# Shaping a minibinder against a YcfA family protein from Nostoc

An isoleucine in a loop of the target, a YcfA family protein from Nostoc, offers a nonpolar foothold right beside two glutamates. Our starting design, an 89-residue minibinder, rests two aromatic rings against it.

Target sequence: MSQQDKLLDKILSGTSDTDIPFAQLWQLLYTLGFEERIRGDHRIFVKADVEEILNLQHKKGKAKSYQIKQVRAVILKYKLGSKNNVSV

Starting binder sequence: QNPPYYTEEDLKGLSLSEKADAYGNNYSAPLLRLVKRRAKKGDKEAQRIYNYYKKYNFDDFFKALGAFAAKNVKDKEAKKVFEEALKLQ

Predicted starting complex, target first:
């Protein structure tokens, strides 16, 4: 089980949004098909057909916990985690 | 529906810059929809913003979107934050 798979499960469960390594979040978003652009100390993630623009910043190598709420909401809204029970 | 992802409690203790980022994340999707709609109607400001977005010129995009957000967002607390952040740049 990949590091990204473990992180995806943690985010989707909502058990803890703290202490998430930003490098792992970055890699997860890349795996989910987001493109990354750098703007100063921010990382901007965009994906085709996703309206939201994820403007993310870290503190001491960790994602800020409030940012995880949007990441989880976007993953669920667009079913990027492959956990829907709707016909495929 | 695009409800706010972050509440006032979630943002408690954040700096002005962090609050501007968080509110930007809350409202970027509906603001971009408004930008697209106004650009189609010939709004020059909206056309510039949309062009920056299409080119992934995020330096200019976020500067221009911030000014647009300060004028167009209905959330009074978000509006104050966007206005204050603009004064720092």
């Amino acid at each position: 089980m990949s590091q990204q798979d473990k992180l995806l499960d943690k985010i989707l469960s909502g058990t803890s949004d703290t202490d998430i390594p930003f490098a792992q979040l970055w890699q997860l978003l890349y795996t989910l098909g987001f493109e990354e652009r750098i703007r100063g100390d921010h990382r901007i993630f965009v994906k085709a057909d996703v309206e939201e623009i994820l403007n993310l910043q870290h503190k001491k190598g960790k994602a800020k916990s409030y940012q995880i709420k949007q990441v989880r909401a976007v993953i669920l809204k667009y079913k990027l985690g492959s956990k829907n029970n709707v016909s495929v | 529906q695009n409800p706010p992802y972050y509440t006032e409690e979630d943002l408690k203790g954040l700096s002005l810059s962090e609050k501007a980022d968080a509110y930007g994340n809350n409202y970027s999707a509906p603001l971009l929809r408004l930008v697209k709609r106004r650009a189609k109607k010939g709004d020059k400001e909206a056309q510039r913003i949309y062009n920056y977005y299409k080119k992934y010129n995020f330096d200019d995009f976020f500067k221009a979107l911030g000014a647009f957000a300060a004028k167009n967002v209905k959330d009074k607390e978000a509006k104050k934050v966007f206005e204050e952040a603009l004064k720092l740049q």

That isoleucine is target I53, and the rings belong to binder Y53 and F61. The site also spans target strands bearing R37, R39, I44 and N55, and a helix bearing Y66, K69 and Q70. All structures and outcomes here are computed predictions, with no experiment behind them. Each step mutates the current lead, meaning the best design so far.

## Step 1: L32M

How does L32M alter the way the binder recognises the target? Predicted recognition improves. In the binder's first helix, L32 only grazes target E51, whereas methionine settles against target I53. Nearby, binder S28 gains a hydrogen bond to the I53 backbone, while contacts with the target helix rearrange. The longer, flexible side chain probably reaches the nonpolar foothold more easily. L32M is carried forward.

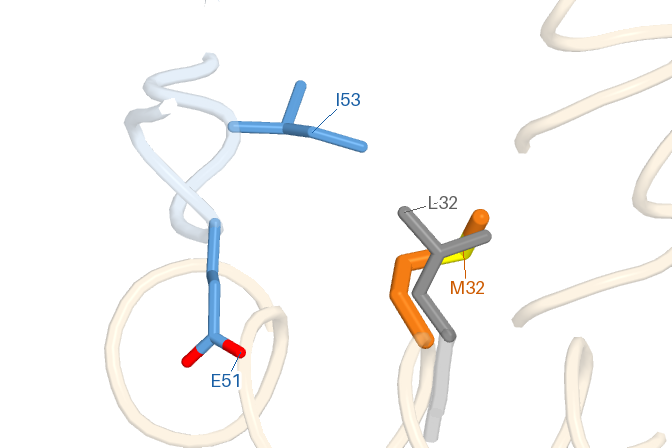
L32M beside target E51 and I53, with the old side chain in gray, the new one in orange and target residues in blue. Here and below, any dashes link polar atoms that lie close in one sampled model; some don't hold up in repeat predictions, and the text doesn't count them.

## Step 2: R33K+Y53R

Is there any binding benefit from R33K+Y53R? None, the pair is a predicted liability. Lysine keeps the first helix's salt bridge to target E51. In the second helix, the new arginine still touches target I53 and adds hydrogen bonds to the backbone of V50 and E51, but binder M32 loses I53. The added bonds may not repay the disturbed nonpolar packing, though neither mutation is tested alone. Both are dropped.

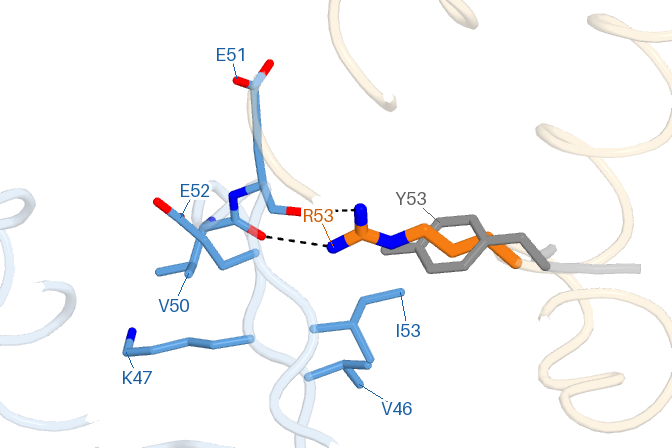
Y53R among target V50, E51, E52 and I53.

## Step 3: K76P

Does K76P reduce the binder's affinity for the target? No, predicted affinity seems steady. Proline can disrupt a helix, but at this position in the binder's fourth helix neither residue makes a lasting target contact. The current lead keeps K76.

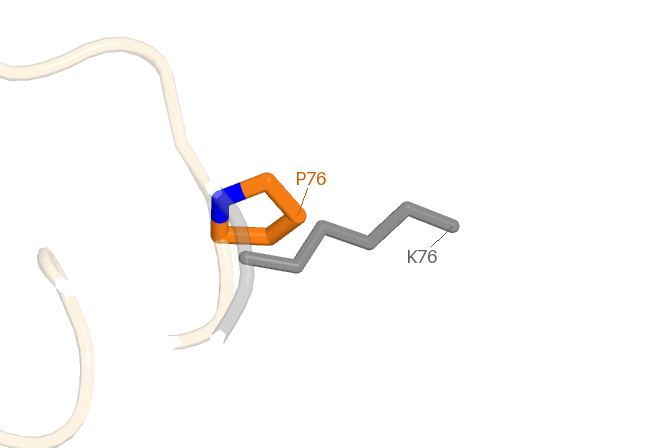
K76P, with no target residue near enough to draw.

## Step 4: D59W+F61M

Should you expect D59W+F61M to boost binding? No, expect a decline. Both positions lie in the binder's third helix. Tryptophan still leans on target R39 but cannot form aspartate's salt bridge. Methionine takes over the ring's contact with target I53, while binder M32 loses its own. Either the missing charge pair or the altered packing could be responsible, and neither mutation is kept.

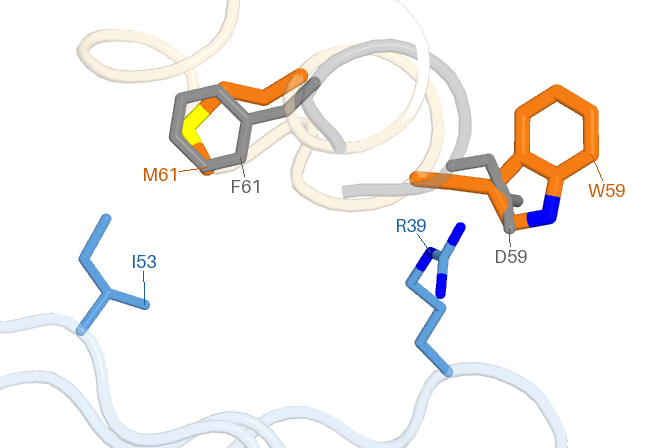
D59W+F61M with target R39 and I53.

## Step 5: R37K

Is the R37K variant worse at binding than the current lead? No, it is predicted to be equivalent. This R37 is the binder's own, in its first helix. The swap preserves the positive charge, and neither side chain steadily engages the target. The lead stays as it is.

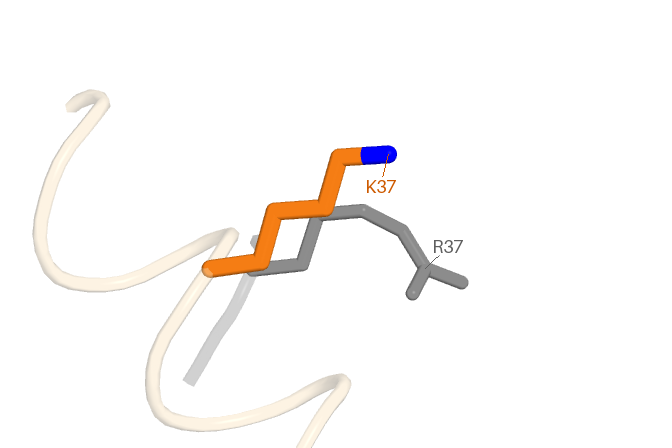
Binder mutation R37K, with no target residue within drawing range.

## Step 6: Y56V

What does Y56V do to recognition of the target? Modelled recognition is essentially unchanged. From the loop between the binder's second and third helices, Y56 hydrogen-bonds to target E35 and lies against target R37 and V46. Valine retains only the R37 contact, which suggests that modest nonpolar packing can suffice here. The current lead keeps its tyrosine.

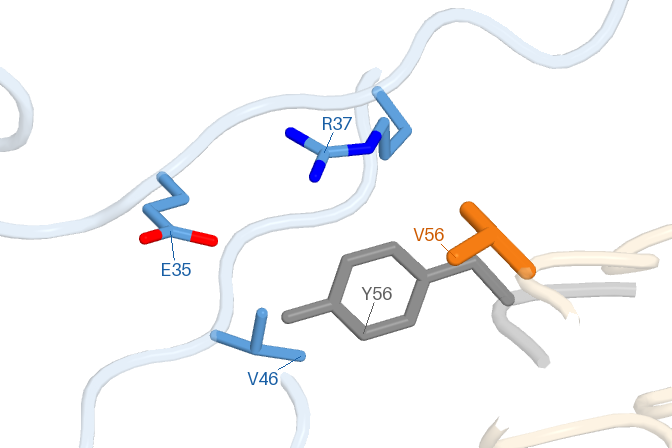
Y56V near target E35, R37 and V46.

## Step 7: F58W+F62I

Does binding gain anything from F58W+F62I? No, this third-helix pair is predicted to hurt. Tryptophan preserves the contacts of F58 with target R37 and I44 and adds R39. Isoleucine keeps target I44 but gives up N55, which F62 reached. The shorter side chain may leave a gap, or the larger ring may fit awkwardly. The pair is set aside.

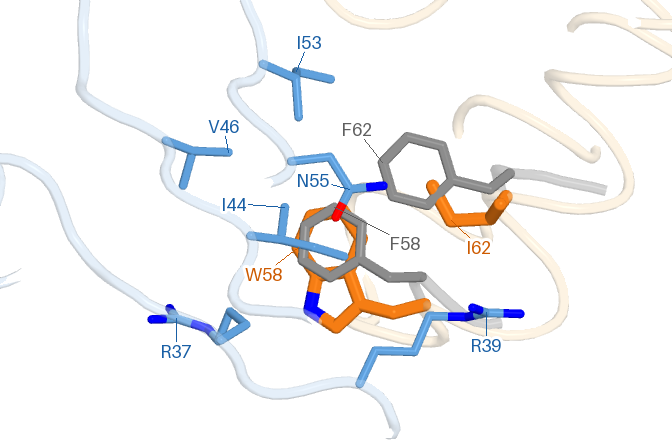
F58W+F62I facing target R37, R39, I44 and N55.

## Step 8: Y56Q

Does Y56Q lower affinity for the target? Yes, computed affinity decreases. Glutamine in this binder loop forms a hydrogen bond to target R37, but loses tyrosine's packing and its bond to target E35. Since valine is tolerated, a polar link seems a poor substitute for resting against the arginine. Y56 stays.

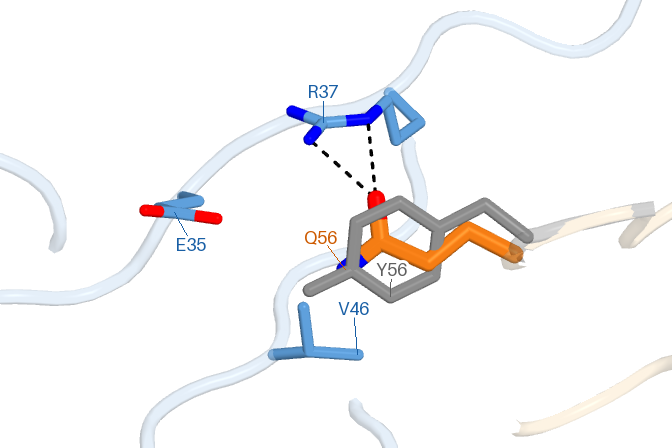
Y56Q alongside target E35, R37 and V46.

## Step 9: Y56G+D59E

Is Y56G+D59E likely to strengthen binding? No, a decline is expected. Glycine leaves the loop position without a stable target contact. In the third helix, glutamate preserves the salt bridge to target R39 but loses aspartate's close packing there. Contacts also shift around the binder's N-terminal loop and first helix. This step alone cannot divide the blame, and both mutations are discarded.

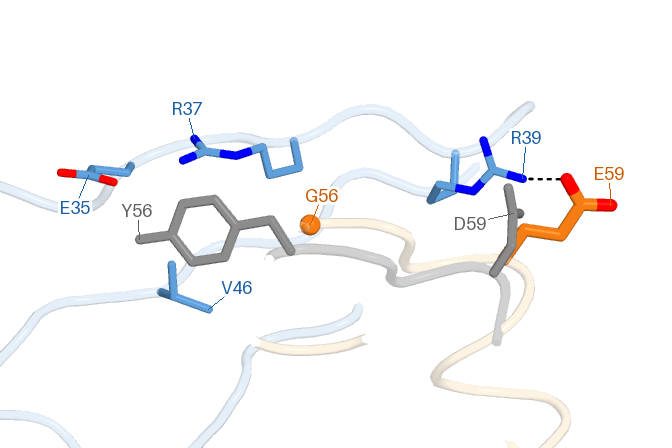
Y56G+D59E with target E35, R37, R39 and V46.

## Step 10: Y56G

Does the variant with Y56G alone bind less well than the current lead? Yes, it is predicted to be worse. Removing the side chain erases its contacts with target E35, R37 and V46, and glycine may also loosen the binder's loop. Y56G could therefore account for the previous decline, which leaves the effect of D59E open. The lead is unchanged.

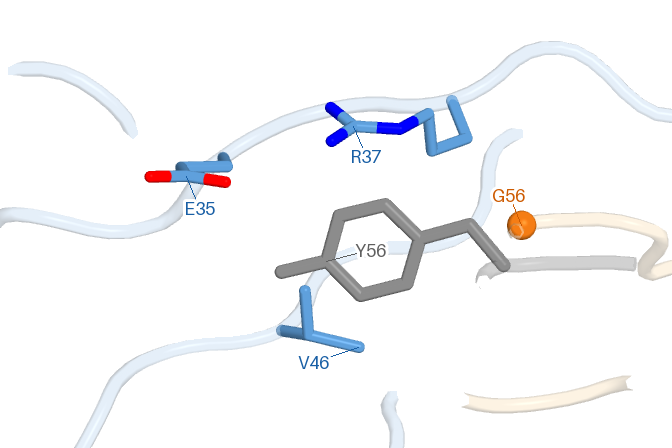
Y56G opposite target E35, R37 and V46.

## Step 11: Y56V+F62R

How does Y56V+F62R affect recognition? Predicted recognition worsens greatly. The binder can no longer be placed reliably on the target, so there are no new contacts to read. Valine alone is tolerated, which points to F62R or to the combination. F62 normally covers target I44 and N55, and an arginine there would plausibly bring positive charge onto a partly nonpolar surface close to target R39. Neither mutation is adopted.

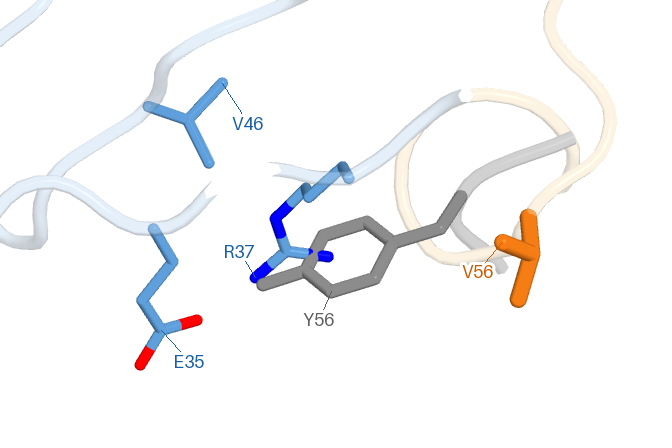
The Y56V mutation of this pair, with target E35, R37 and V46.

## Step 12: Y5V+Y6K

Does Y5V+Y6K bring any binding benefit? Yes, a benefit is predicted. In the binder's N-terminal loop, Y5 touches target K69 and A73, while valine touches K69 and Q70. Y6 lies against target Y66 and Q70, but lysine finds no regular partner. Farther away, binder Y56 gains packing against target E35. These contacts do not readily explain the gain, and both mutations enter the current lead together.

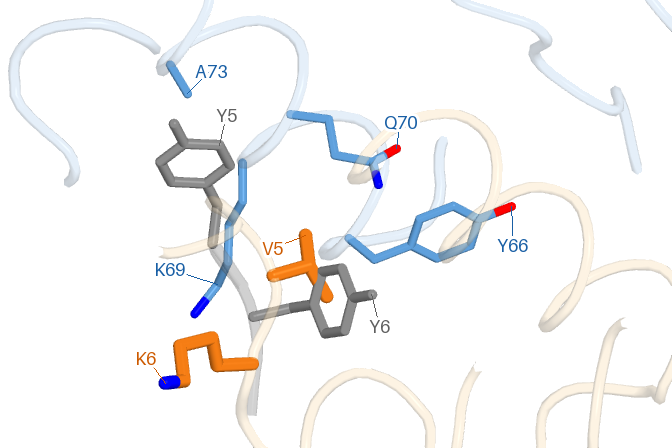
Y5V+Y6K near target Y66, K69, Q70 and A73.

## Step 13: N25S

Does N25S weaken the binder's affinity? Yes, predicted affinity falls sharply. From the first helix, N25 nestles among target L54, N55 and Q70, hydrogen-bonding to Q70 and the N55 backbone. Serine bonds to the backbone of target I53 and N55, but loses the packing and the link to Q70. Binder D59 and F62 lose some packing too. Asparagine's longer amide appears to bridge the target's strand and helix in a way serine cannot, and N25 remains.

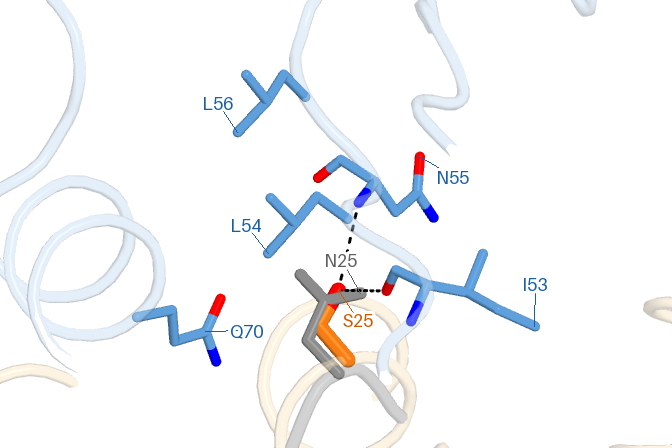
N25S among target I53, L54, N55 and Q70.

## Step 14: N26A

Should you expect tighter binding from N26A? Yes, a boost is predicted. N26, next along the first helix, hydrogen-bonds to target Q70, which alanine merely brushes. Losing a bond does not itself explain an improvement. Alanine may stabilise the helix, or ease crowding at a glutamine already bonded to binder A22 and N25. N26A joins the current lead.

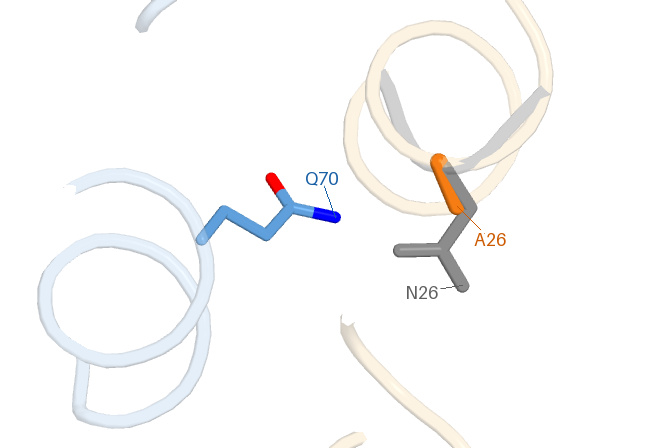
N26A next to target Q70.

## Step 15: Y56G+F58Y

Is the Y56G+F58Y variant a poorer binder than the current lead? Yes, its modelled binding is worse. Glycine again strips away the loop's contacts with target E35, R37 and V46. In the third helix, tyrosine meets target R37 and I44 just as phenylalanine does. Given step 10, glycine is the likelier cause, and neither mutation goes forward.

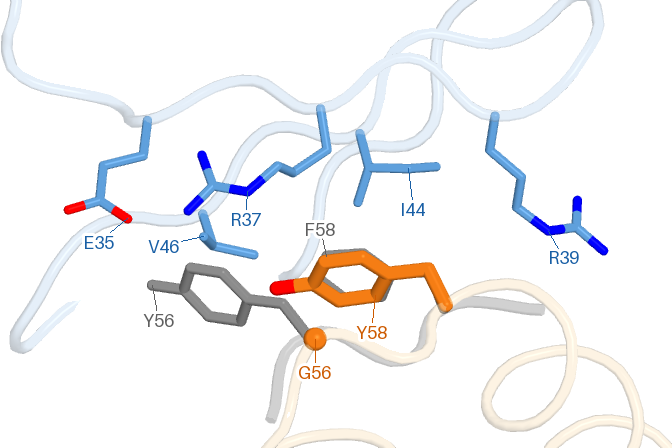
Y56G+F58Y with target E35, R37, I44 and V46.

## Step 16: S28A

How does S28A change recognition of the target? Predicted recognition becomes far worse. S28, in the first helix, sits against target I53 and hydrogen-bonds to its backbone. Alanine lacks the hydroxyl and hardly reaches it. Binder M32 and F62 also lose I53, and N25 loses target L54, although binder D21 gains a bond to target N55. The small hydroxyl seems to hold the surrounding packing in register. S28 is retained.

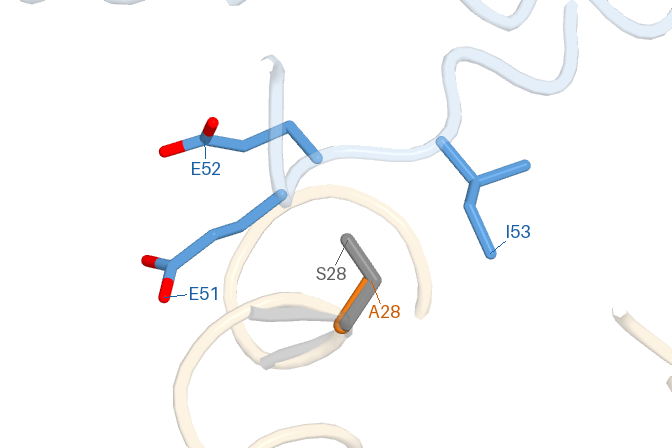
S28A beside target E51, E52 and I53.

## Step 17: S28D+D59K

Is anything gained in binding from S28D+D59K? Nothing, the pair is a severe predicted liability. No dependable bound arrangement emerges, so we can reason only from the old contacts. In the first helix, aspartate would replace serine's bond to the target I53 backbone with a negative charge near E51 and E52. In the third, lysine would turn the salt bridge with target R39 into repulsion. Either could be costly, and both are dropped.

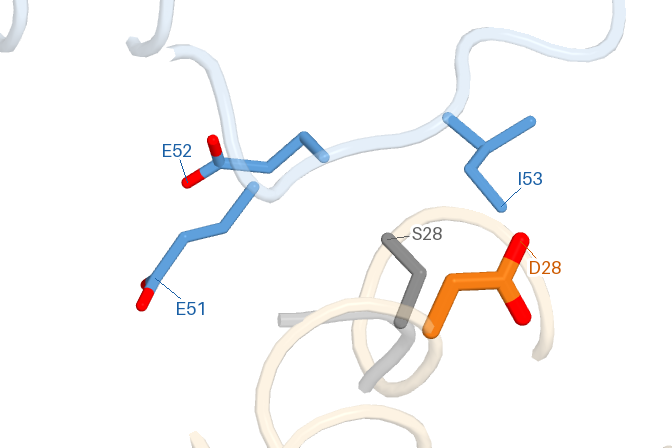
S28D with target E51, E52 and I53.

## The resulting design

The best design overall is the lead from step 14, Y5V+Y6K+N26A+L32M. It is predicted to bind far better than the starting design, and its interface is modelled with confidence.

Final binder sequence: QNPPVKTEEDLKGLSLSEKADAYGNAYSAPLMRLVKRRAKKGDKEAQRIYNYYKKYNFDDFFKALGAFAAKNVKDKEAKKVFEEALKLQ

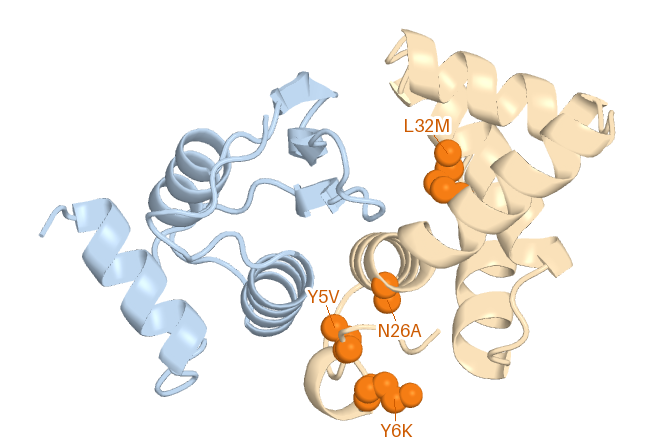
The whole final complex, with the target in pale blue, the binder in pale orange and side chains that differ from the start as orange spheres.

## What this target wants from a binder

The predictions favor precise hydrogen bonds from the binder's first helix: serine at 28 to the backbone of target I53, and asparagine at 25 to target Q70 and the N55 backbone. Around target I53 they favor nonpolar cover, supplied by methionine at 32 and the rings of binder Y53, F61 and F62. Alanine is preferred to asparagine at 26, and V5 with K6 to the original tyrosines, for less evident reasons.

Across the target's strands, the favored design keeps binder F58 and F62 over target I44, and the negative charge of binder D59 opposite target R39. Binder position 56 appears to need a side chain that packs against target R37, as tyrosine and valine do.

The predictions argue against shortening N25 to serine, removing the hydroxyl of S28, or placing glycine or glutamine at 56. On the less certain evidence of paired mutations, they also discourage negative charge at 28 and positive charge at 59 or 62. A new hydrogen bond seems a poor trade on this surface when it costs established packing.